Shaping a minibinder for an archaeal ArsR-type protein

How does a small protein grip a surface where greasy side chains, exposed backbone and charges lie close together? Nonpolar groups favor being covered, but polar groups give up water when buried and need new partners in return. That was the problem posed by this site on an HTH arsR-type domain-containing protein from unclassified Candidatus Nanohaloarchaea. The sequence shown may be just one domain.

Target: MVKLPTEKKLSNEIQIAKDLAEQGYEDVLMLNRETAQKVFTEKRMELIEIIKEGETESVRELSRKVGRDVSGVSKDLKLLYEHDLIKFEKGKQNRKAPKMRHANIFVKPIITKTKTNEN

Starting 92-residue minibinder: MKKWKRYERNPRLTKEGVTILPRRLESEDEDDPERYDIDGTVRPREEDGKEKYDTKIEVKHGDDVETEEITFDSLSELQKKYEEILEAIEKQ

In silico complex, binder last:
Amino acid sequence: MVKLPTEKKLSNEIQIAKDLAEQGYEDVLMLNRETAQKVFTEKRMELIEIIKEGETESVRELSRKVGRDVSGVSKDLKLLYEHDLIKFEKGKQNRKAPKMRHANIFVKPIITKTKTNEN
Amino acid sequence: MKKWKRYERNPRLTKEGVTILPRRLESEDEDDPERYDIDGTVRPREEDGKEKYDTKIEVKHGDDVETEEITFDSLSELQKKYEEILEAIEKQ
């Protein structure tokens, strides 16, 4: 079972978000490194590069652009959706158009966790 | 008793604050799977030298969204409330 994070971890995430906000960011998905490694495969990055242009109107159109079958692309899109990287907007005639859910994606760095000075 | 699986979702920064404890609960009912999305969006502020956490907790189930707004005196209190919500869903 997934355990809730420690108070220290939550405080760190709040501080990172505050730093991003001070730099002017308003819409950021924050991924840890493990999640980024799982999600950002070469094939999925190809999908993201196309989706971020904002002109994709259907899953079938996306499949054609990358030269992959629809079922494989659909599985990749489901994973991206489950991790909040994309959303689906309704286009013409009930088509589902994949779009980026957030303006920015931030992959959290390796924290110098270390309890070094405070331990 | 119905079994639930907890999934983490990623934190987010928005104009409303930072969502730091996003969770998803999915039931293991193969015929009628259910899903709850629980988001806690936090805006920290200082009051009289102490940090406060203005928090909006949204529990989404299908098209229904239940919202509770609470100001916590500590992140520990926020975590306790969040766990209570998860447990309440899991026990129904």

All structures and binding effects here are model predictions, and experiments might tell a different story.

At the start, binder residues 11 and 13 formed backbone hydrogen bonds with the target strand spanning D27 to L31. Side chains from the binder's strands and helix met the target helix bearing L10, I14 and A17, and reached toward the target's N-terminal loop. A script chose the substitutions, all in the binder, and each trial was built on and compared with the best design so far.

Trial 1. P11Y and K15N changed two loop residues. P11 lay against target M30 and hydrogen-bonded to its backbone, while K15 formed a salt bridge with target E26. Predicted affinity decreased sharply. Y11 kept the M30 contacts and reached target E13, but N15 only grazed E26, and binder L13 slipped away from target L20 and A21. Replacing proline's rigid ring may have disturbed the neighboring strand, though the lost salt bridge could also have mattered.

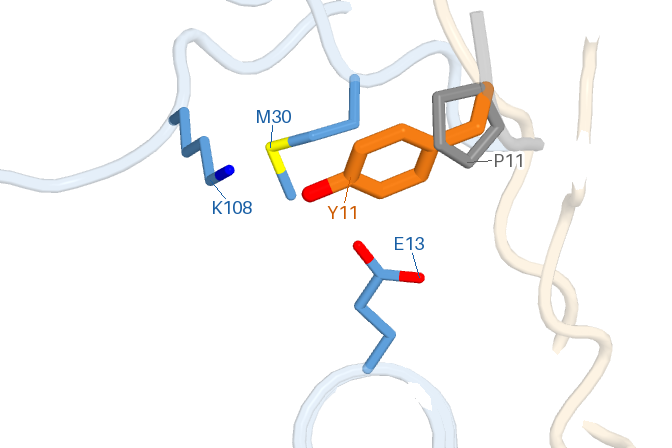
P11Y beside target E13, M30 and K108, with the old side chain in gray, the new one in orange and target residues in blue. These views use one predicted model apiece and draw its polar contacts as dashes; the description keeps to bonds found in a majority of the models.

Trial 2. W4V altered a strand residue with no steady target contact, and I20Y replaced one nestled against target L10 and I14. The pair underperformed in silico. Y20 retained only L10, and neighboring L21 lost its own contact there. A large polar ring may have suited these aliphatic residues less well than isoleucine, although removing tryptophan could have affected the binder's fold.

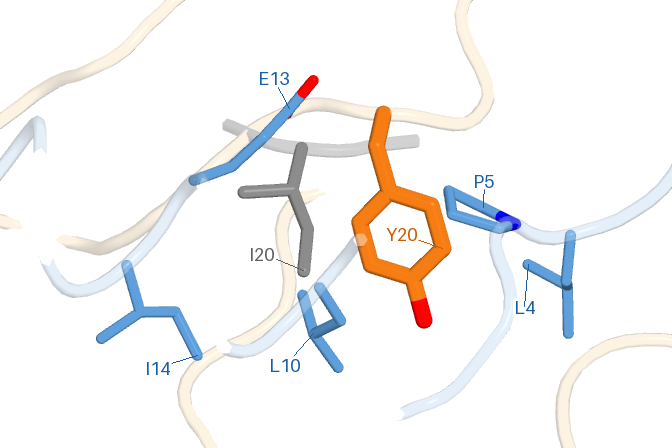
I20Y with target L4, P5, L10, E13 and I14.

Trial 3. K15E reversed the charge of the loop residue paired with target E26, while V18I enlarged a strand residue touching target A17. Predicted affinity increased, and both substitutions were carried forward. I18 spanned target I14 and A17, binder E51 gained a salt bridge with target K18, and binder Y82 met target L4. The extra carbon at position 18 plausibly improved the nonpolar fit. E15 hardly contacted E26, so that salt bridge appeared dispensable.

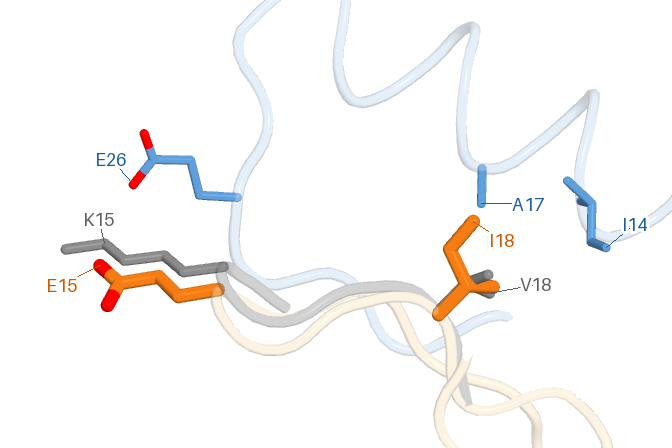
V18I and K15E with target I14, A17 and E26.

Trial 4. R12N and R23A removed two strand arginines. R12 rested against target L29 and H102 and paired with target D84, whereas R23 only skimmed the target's N-terminal loop. Predicted affinity was essentially unchanged, and neither substitution was kept. N12 retained just H102, and A23 had no steady contact. The D84 salt bridge may have contributed little, as is common for ion pairs that compete with water.

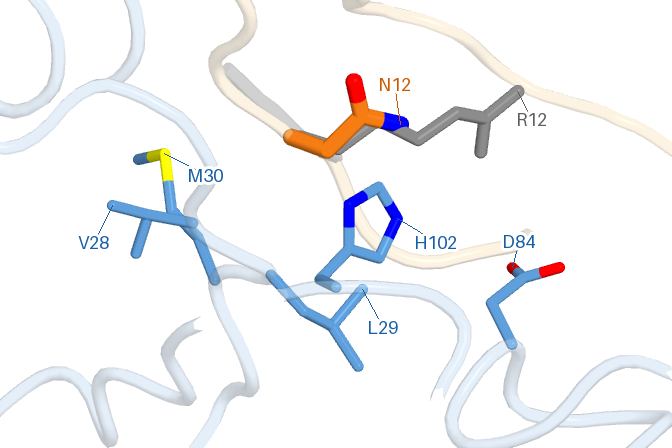
R12N with target V28, L29, M30, D84 and H102.

Trial 5. L13R replaced a strand leucine lodged against target L20, A21 and V28, and L86T changed a helix residue at the fringe of target L4. The design underperformed in silico by a wide margin. R13 kept the backbone hydrogen bond to V28 and touched target A17 and A21, but lost the side-chain contacts with L20 and V28. T86 made no steady contact. A charge in this nonpolar patch was the likelier cause.

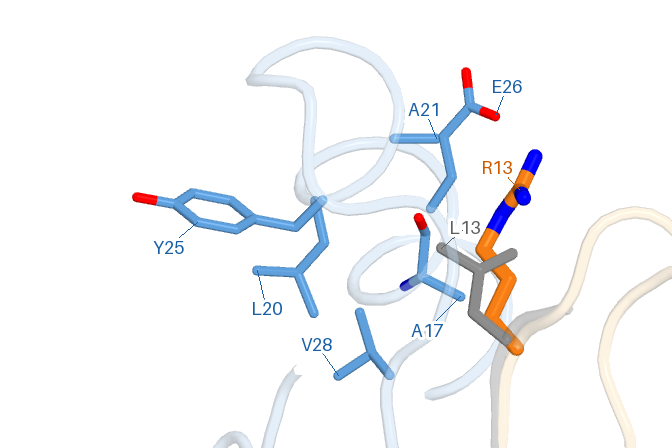
L13R with target A17, L20, A21, Y25, E26 and V28.

Trial 6. N10S shortened a loop residue that touched target L31 and hydrogen-bonded to the backbone of target H83. P44M replaced a strand proline beside target K18. Predicted affinity stayed about level, and the pair was set aside. S10 touched target L29 instead, and M44 added target I14, but binder E51 lost its salt bridge and binder Y82 and E83 left target L4. Gains and losses may have cancelled.

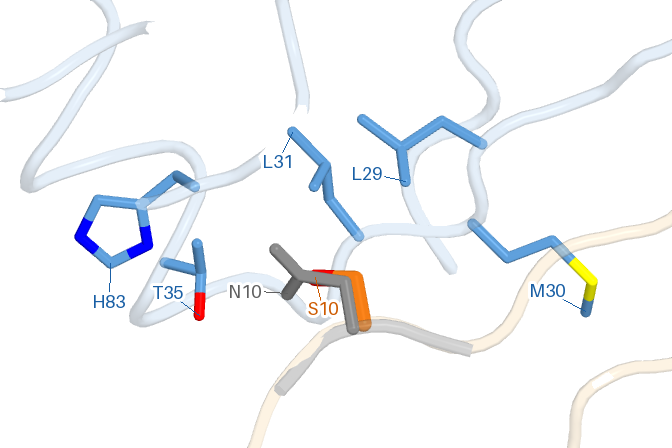
N10S with target L29, M30, L31, T35 and H83.

Trial 7. P11H changed the proline against target M30, and I18V trimmed the isoleucine spanning target I14 and A17. A large decrease in predicted affinity followed. H11 kept the M30 contacts and added a hydrogen bond to target E13, while V18 lost I14. As in trial 1, reaching E13 with an aromatic side chain did not rescue the design. Lost loop rigidity, thinner coverage of the target helix, or both could have been responsible.

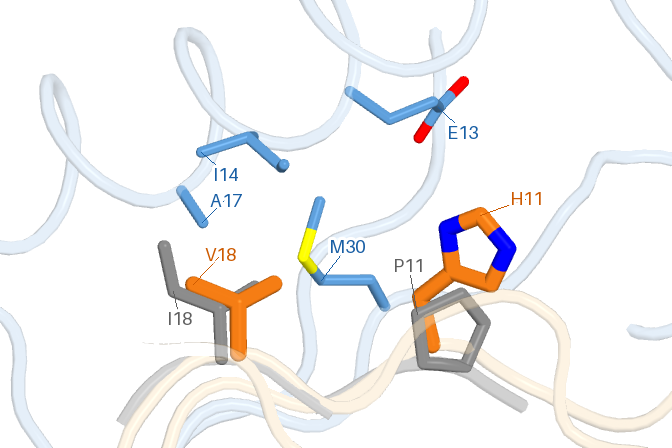
P11H and I18V with target E13, I14, A17 and M30.

Trial 8. R23Y replaced the arginine skimming the target's N-terminal loop. Q79K changed a helix residue that touched target L10 and hydrogen-bonded to the backbone of target P5. This design outperformed the best design so far in silico and took its place. Y23 lay against target L4 and P5 and hydrogen-bonded to the backbone of target K3. K79 kept the P5 bond and touched L4, and binder V42 reached target I14. Together the new residues seemed to hold the loop more closely, though their shares could not be separated.

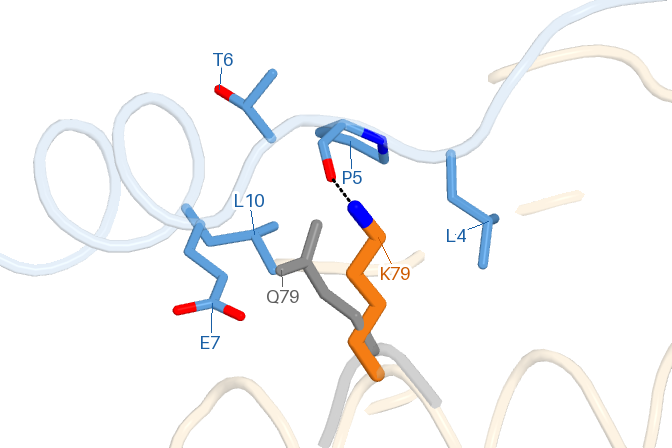
Q79K with target L4, P5, T6, E7 and L10.

Trial 9. V42K put a charge on the strand residue touching target I14, and K79R replaced the lysine contacting target L4 and the P5 backbone. Predicted affinity decreased greatly. K42 still touched I14 but sat near target K18, and binder L75 lost I14. R79 preserved the P5 hydrogen bond while trading L4 for target E7 and L10. Repulsion between the lysines was a plausible cause, but the arginine's shift may have contributed.

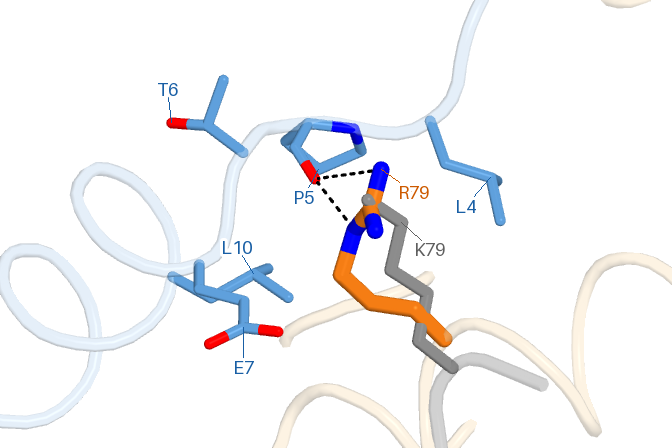
K79R with target L4, P5, T6, E7 and L10.

Trial 10. E83V and E90A removed two acidic residues from the binder helix. E83 touched target L4, while E90 had no steady partner. The result was a decrease in predicted affinity. V83 still touched L4, A90 stayed clear of the target, and binder L86 gained target V2, so the contacts did not explain the outcome. Valine's low helix propensity was one possibility.

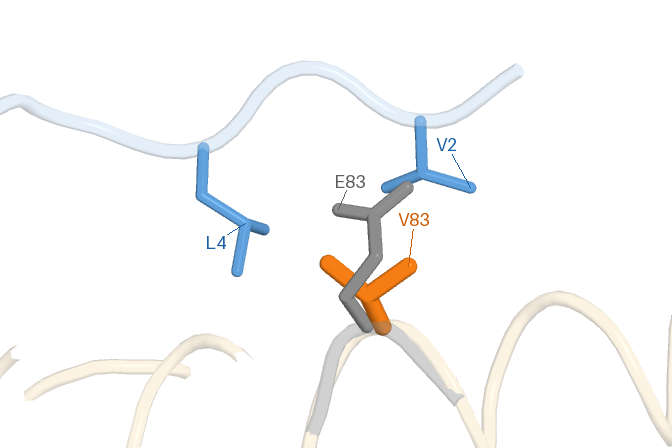
E83V with target V2 and L4.

Trial 11. I18V again shortened the residue across target I14 and A17, and K79E reversed the charge beside target L4 and P5. In silico, the combination underperformed badly. V18 and binder V42 both lost I14, while E79 kept L4 but lost the P5 hydrogen bond. Unlike glutamine, lysine or arginine, a charged glutamate cannot donate a hydrogen bond to a backbone carbonyl. Either substitution could have driven the decline.

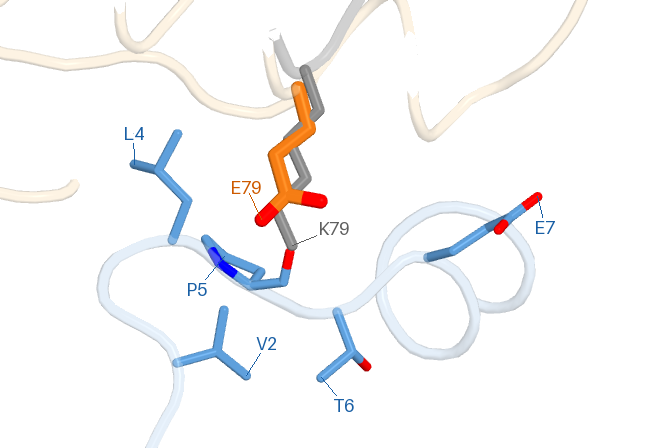
K79E with target V2, L4, P5, T6 and E7.

Trial 12. L13R and I18T made two strand positions more polar. L13 had been touching target A21 and V28, and I18 target I14 and A17. Predicted affinity decreased steeply. R13 kept its backbone bond to V28, but both new side chains rested only against A17. Binder E51 also lost its salt bridge with target K18. Poorer coverage of the target's nonpolar surface probably lay behind the result.

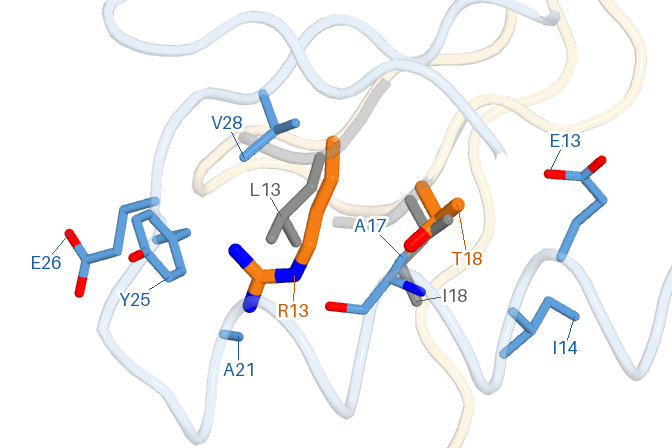
L13R and I18T with target E13, I14, A17, A21, Y25, E26 and V28.

Trial 13. L13A cut back the leucine against target A21 and V28, while E90R changed the helix residue that lacked a steady partner. The design underperformed heavily in silico. A13 formed backbone hydrogen bonds with target D27 and V28 but made no side-chain contacts, and R90 merely brushed target M1 and V2. Alongside the arginine results, this suggested that position 13 needed nonpolar bulk, which strand pairing could not replace.

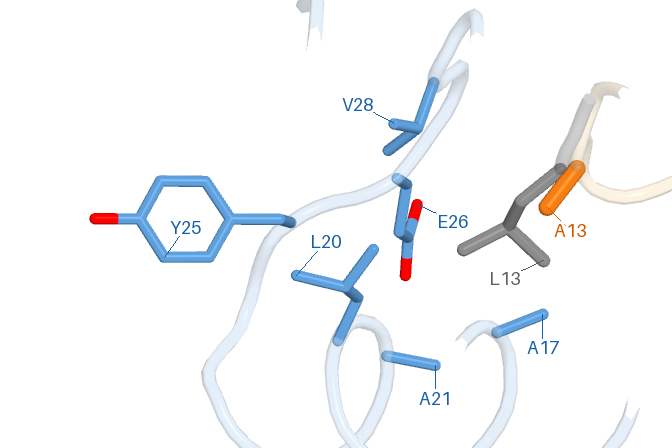
L13A with target A17, L20, A21, Y25, E26 and V28.

Trial 14. R12K replaced the arginine lying against target L29 and H102, and T14G removed a strand side chain loosely adjoining target E26, D27 and H102. Predicted affinity decreased. K12 made only glancing contacts, and G14 had no steady ones. Since position 12 had tolerated asparagine in trial 4, the glycine was the stronger suspect, as its flexibility tends to destabilize strands.

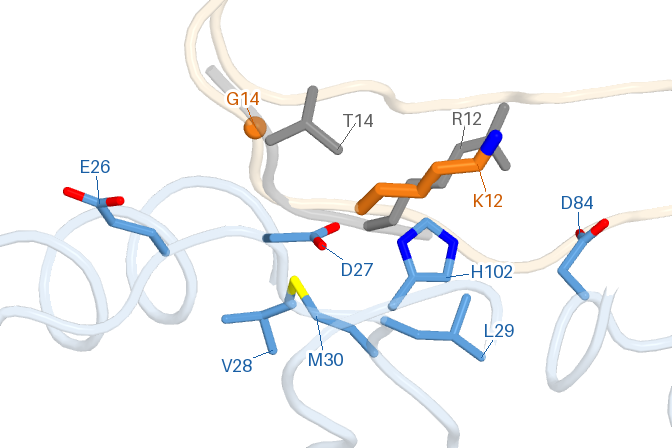
R12K and T14G with target E26, D27, V28, L29, M30, D84 and H102.

Trial 15. N10S shortened the asparagine touching target L29, L31 and the H83 backbone. Y23W enlarged the ring that met target L4, P5 and the K3 backbone. The pair outperformed the best design so far in silico, and both were kept. S10 retained only L29. W23 gave up the K3 hydrogen bond but covered target V2 as well as L4 and P5. The broader ring was the likelier source of the gain, since N10S had brought no net change in trial 6, though with a different partner substitution.

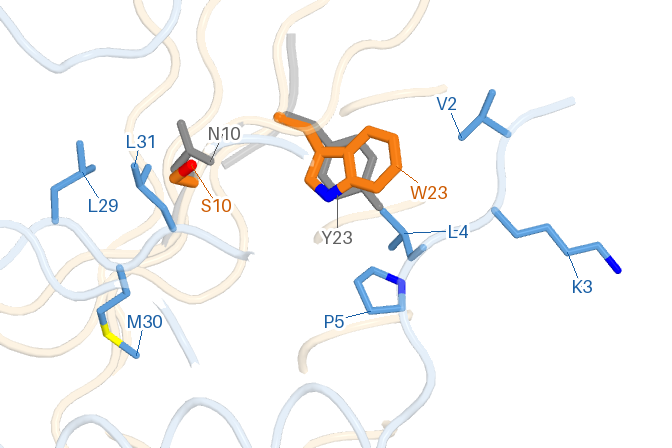
N10S and Y23W with target V2, K3, L4, P5, L29, M30 and L31.

Trial 16. S10G removed the side chain touching target L29, and R12K replaced the arginine that contacted target L29 and H102 and paired with target D84. Predicted affinity decreased substantially. K12 preserved those interactions, whereas G10 only grazed target L29 and M30. Farther away, binder R24 exchanged its salt bridge with target E82 for a bond to that residue's backbone. Glycine may have loosened the loop, although lysine could not be cleared, having also appeared in trial 14.

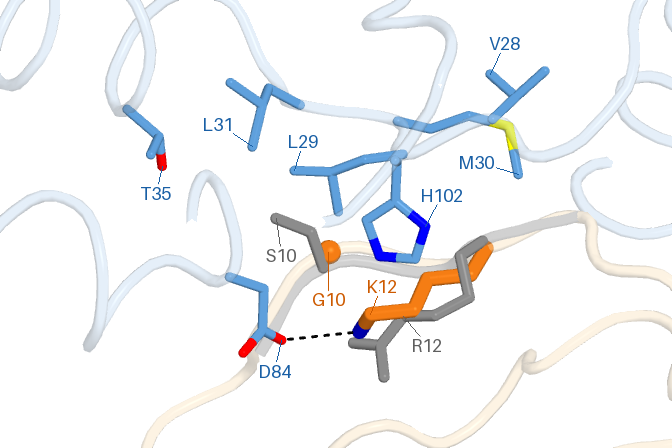
R12K and S10G with target V28, L29, M30, L31, T35, D84 and H102.

The best design overall came from trial 15 and carried N10S, K15E, V18I, R23W and Q79K. It far outperformed the starting design in silico, and its interface was predicted with confidence.

Final design: MKKWKRYERSPRLTEEGITILPWRLESEDEDDPERYDIDGTVRPREEDGKEKYDTKIEVKHGDDVETEEITFDSLSELKKKYEEILEAIEKQ

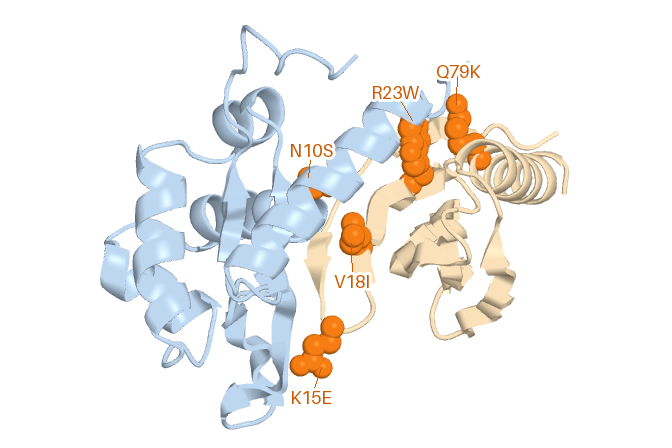
The final complex, with the target in pale blue, the binder in pale orange and side chains that differ from the start as orange spheres.

Because substitutions came in pairs, the lessons for individual positions remain inferences. The predictions favored a binder that paired with the target strand and covered the nonpolar surface beside it. That meant proline at binder position 11 against target M30, and leucine at 13 against target L20, A21 and V28. Isoleucines at 18 and 20 covered target L10, I14 and A17, supported by binder L21, V42, Y53 and L75. At the target's N-terminal loop, the predictions favored a broad aromatic ring at 23, preferably tryptophan, and a hydrogen-bond donor at 79 for the P5 backbone, with lysine in the leading designs.

The predictions argued against shrinking or adding polarity at binder positions 13 and 18, aromatic replacements at 11 and 20, glycine at 10 or 14, a positive charge at 42 near target K18, and glutamate at 79. Salt bridges from binder positions 12 and 15 appeared negotiable. Above all, the predictions favored well-fitted nonpolar side chains on a firm backbone.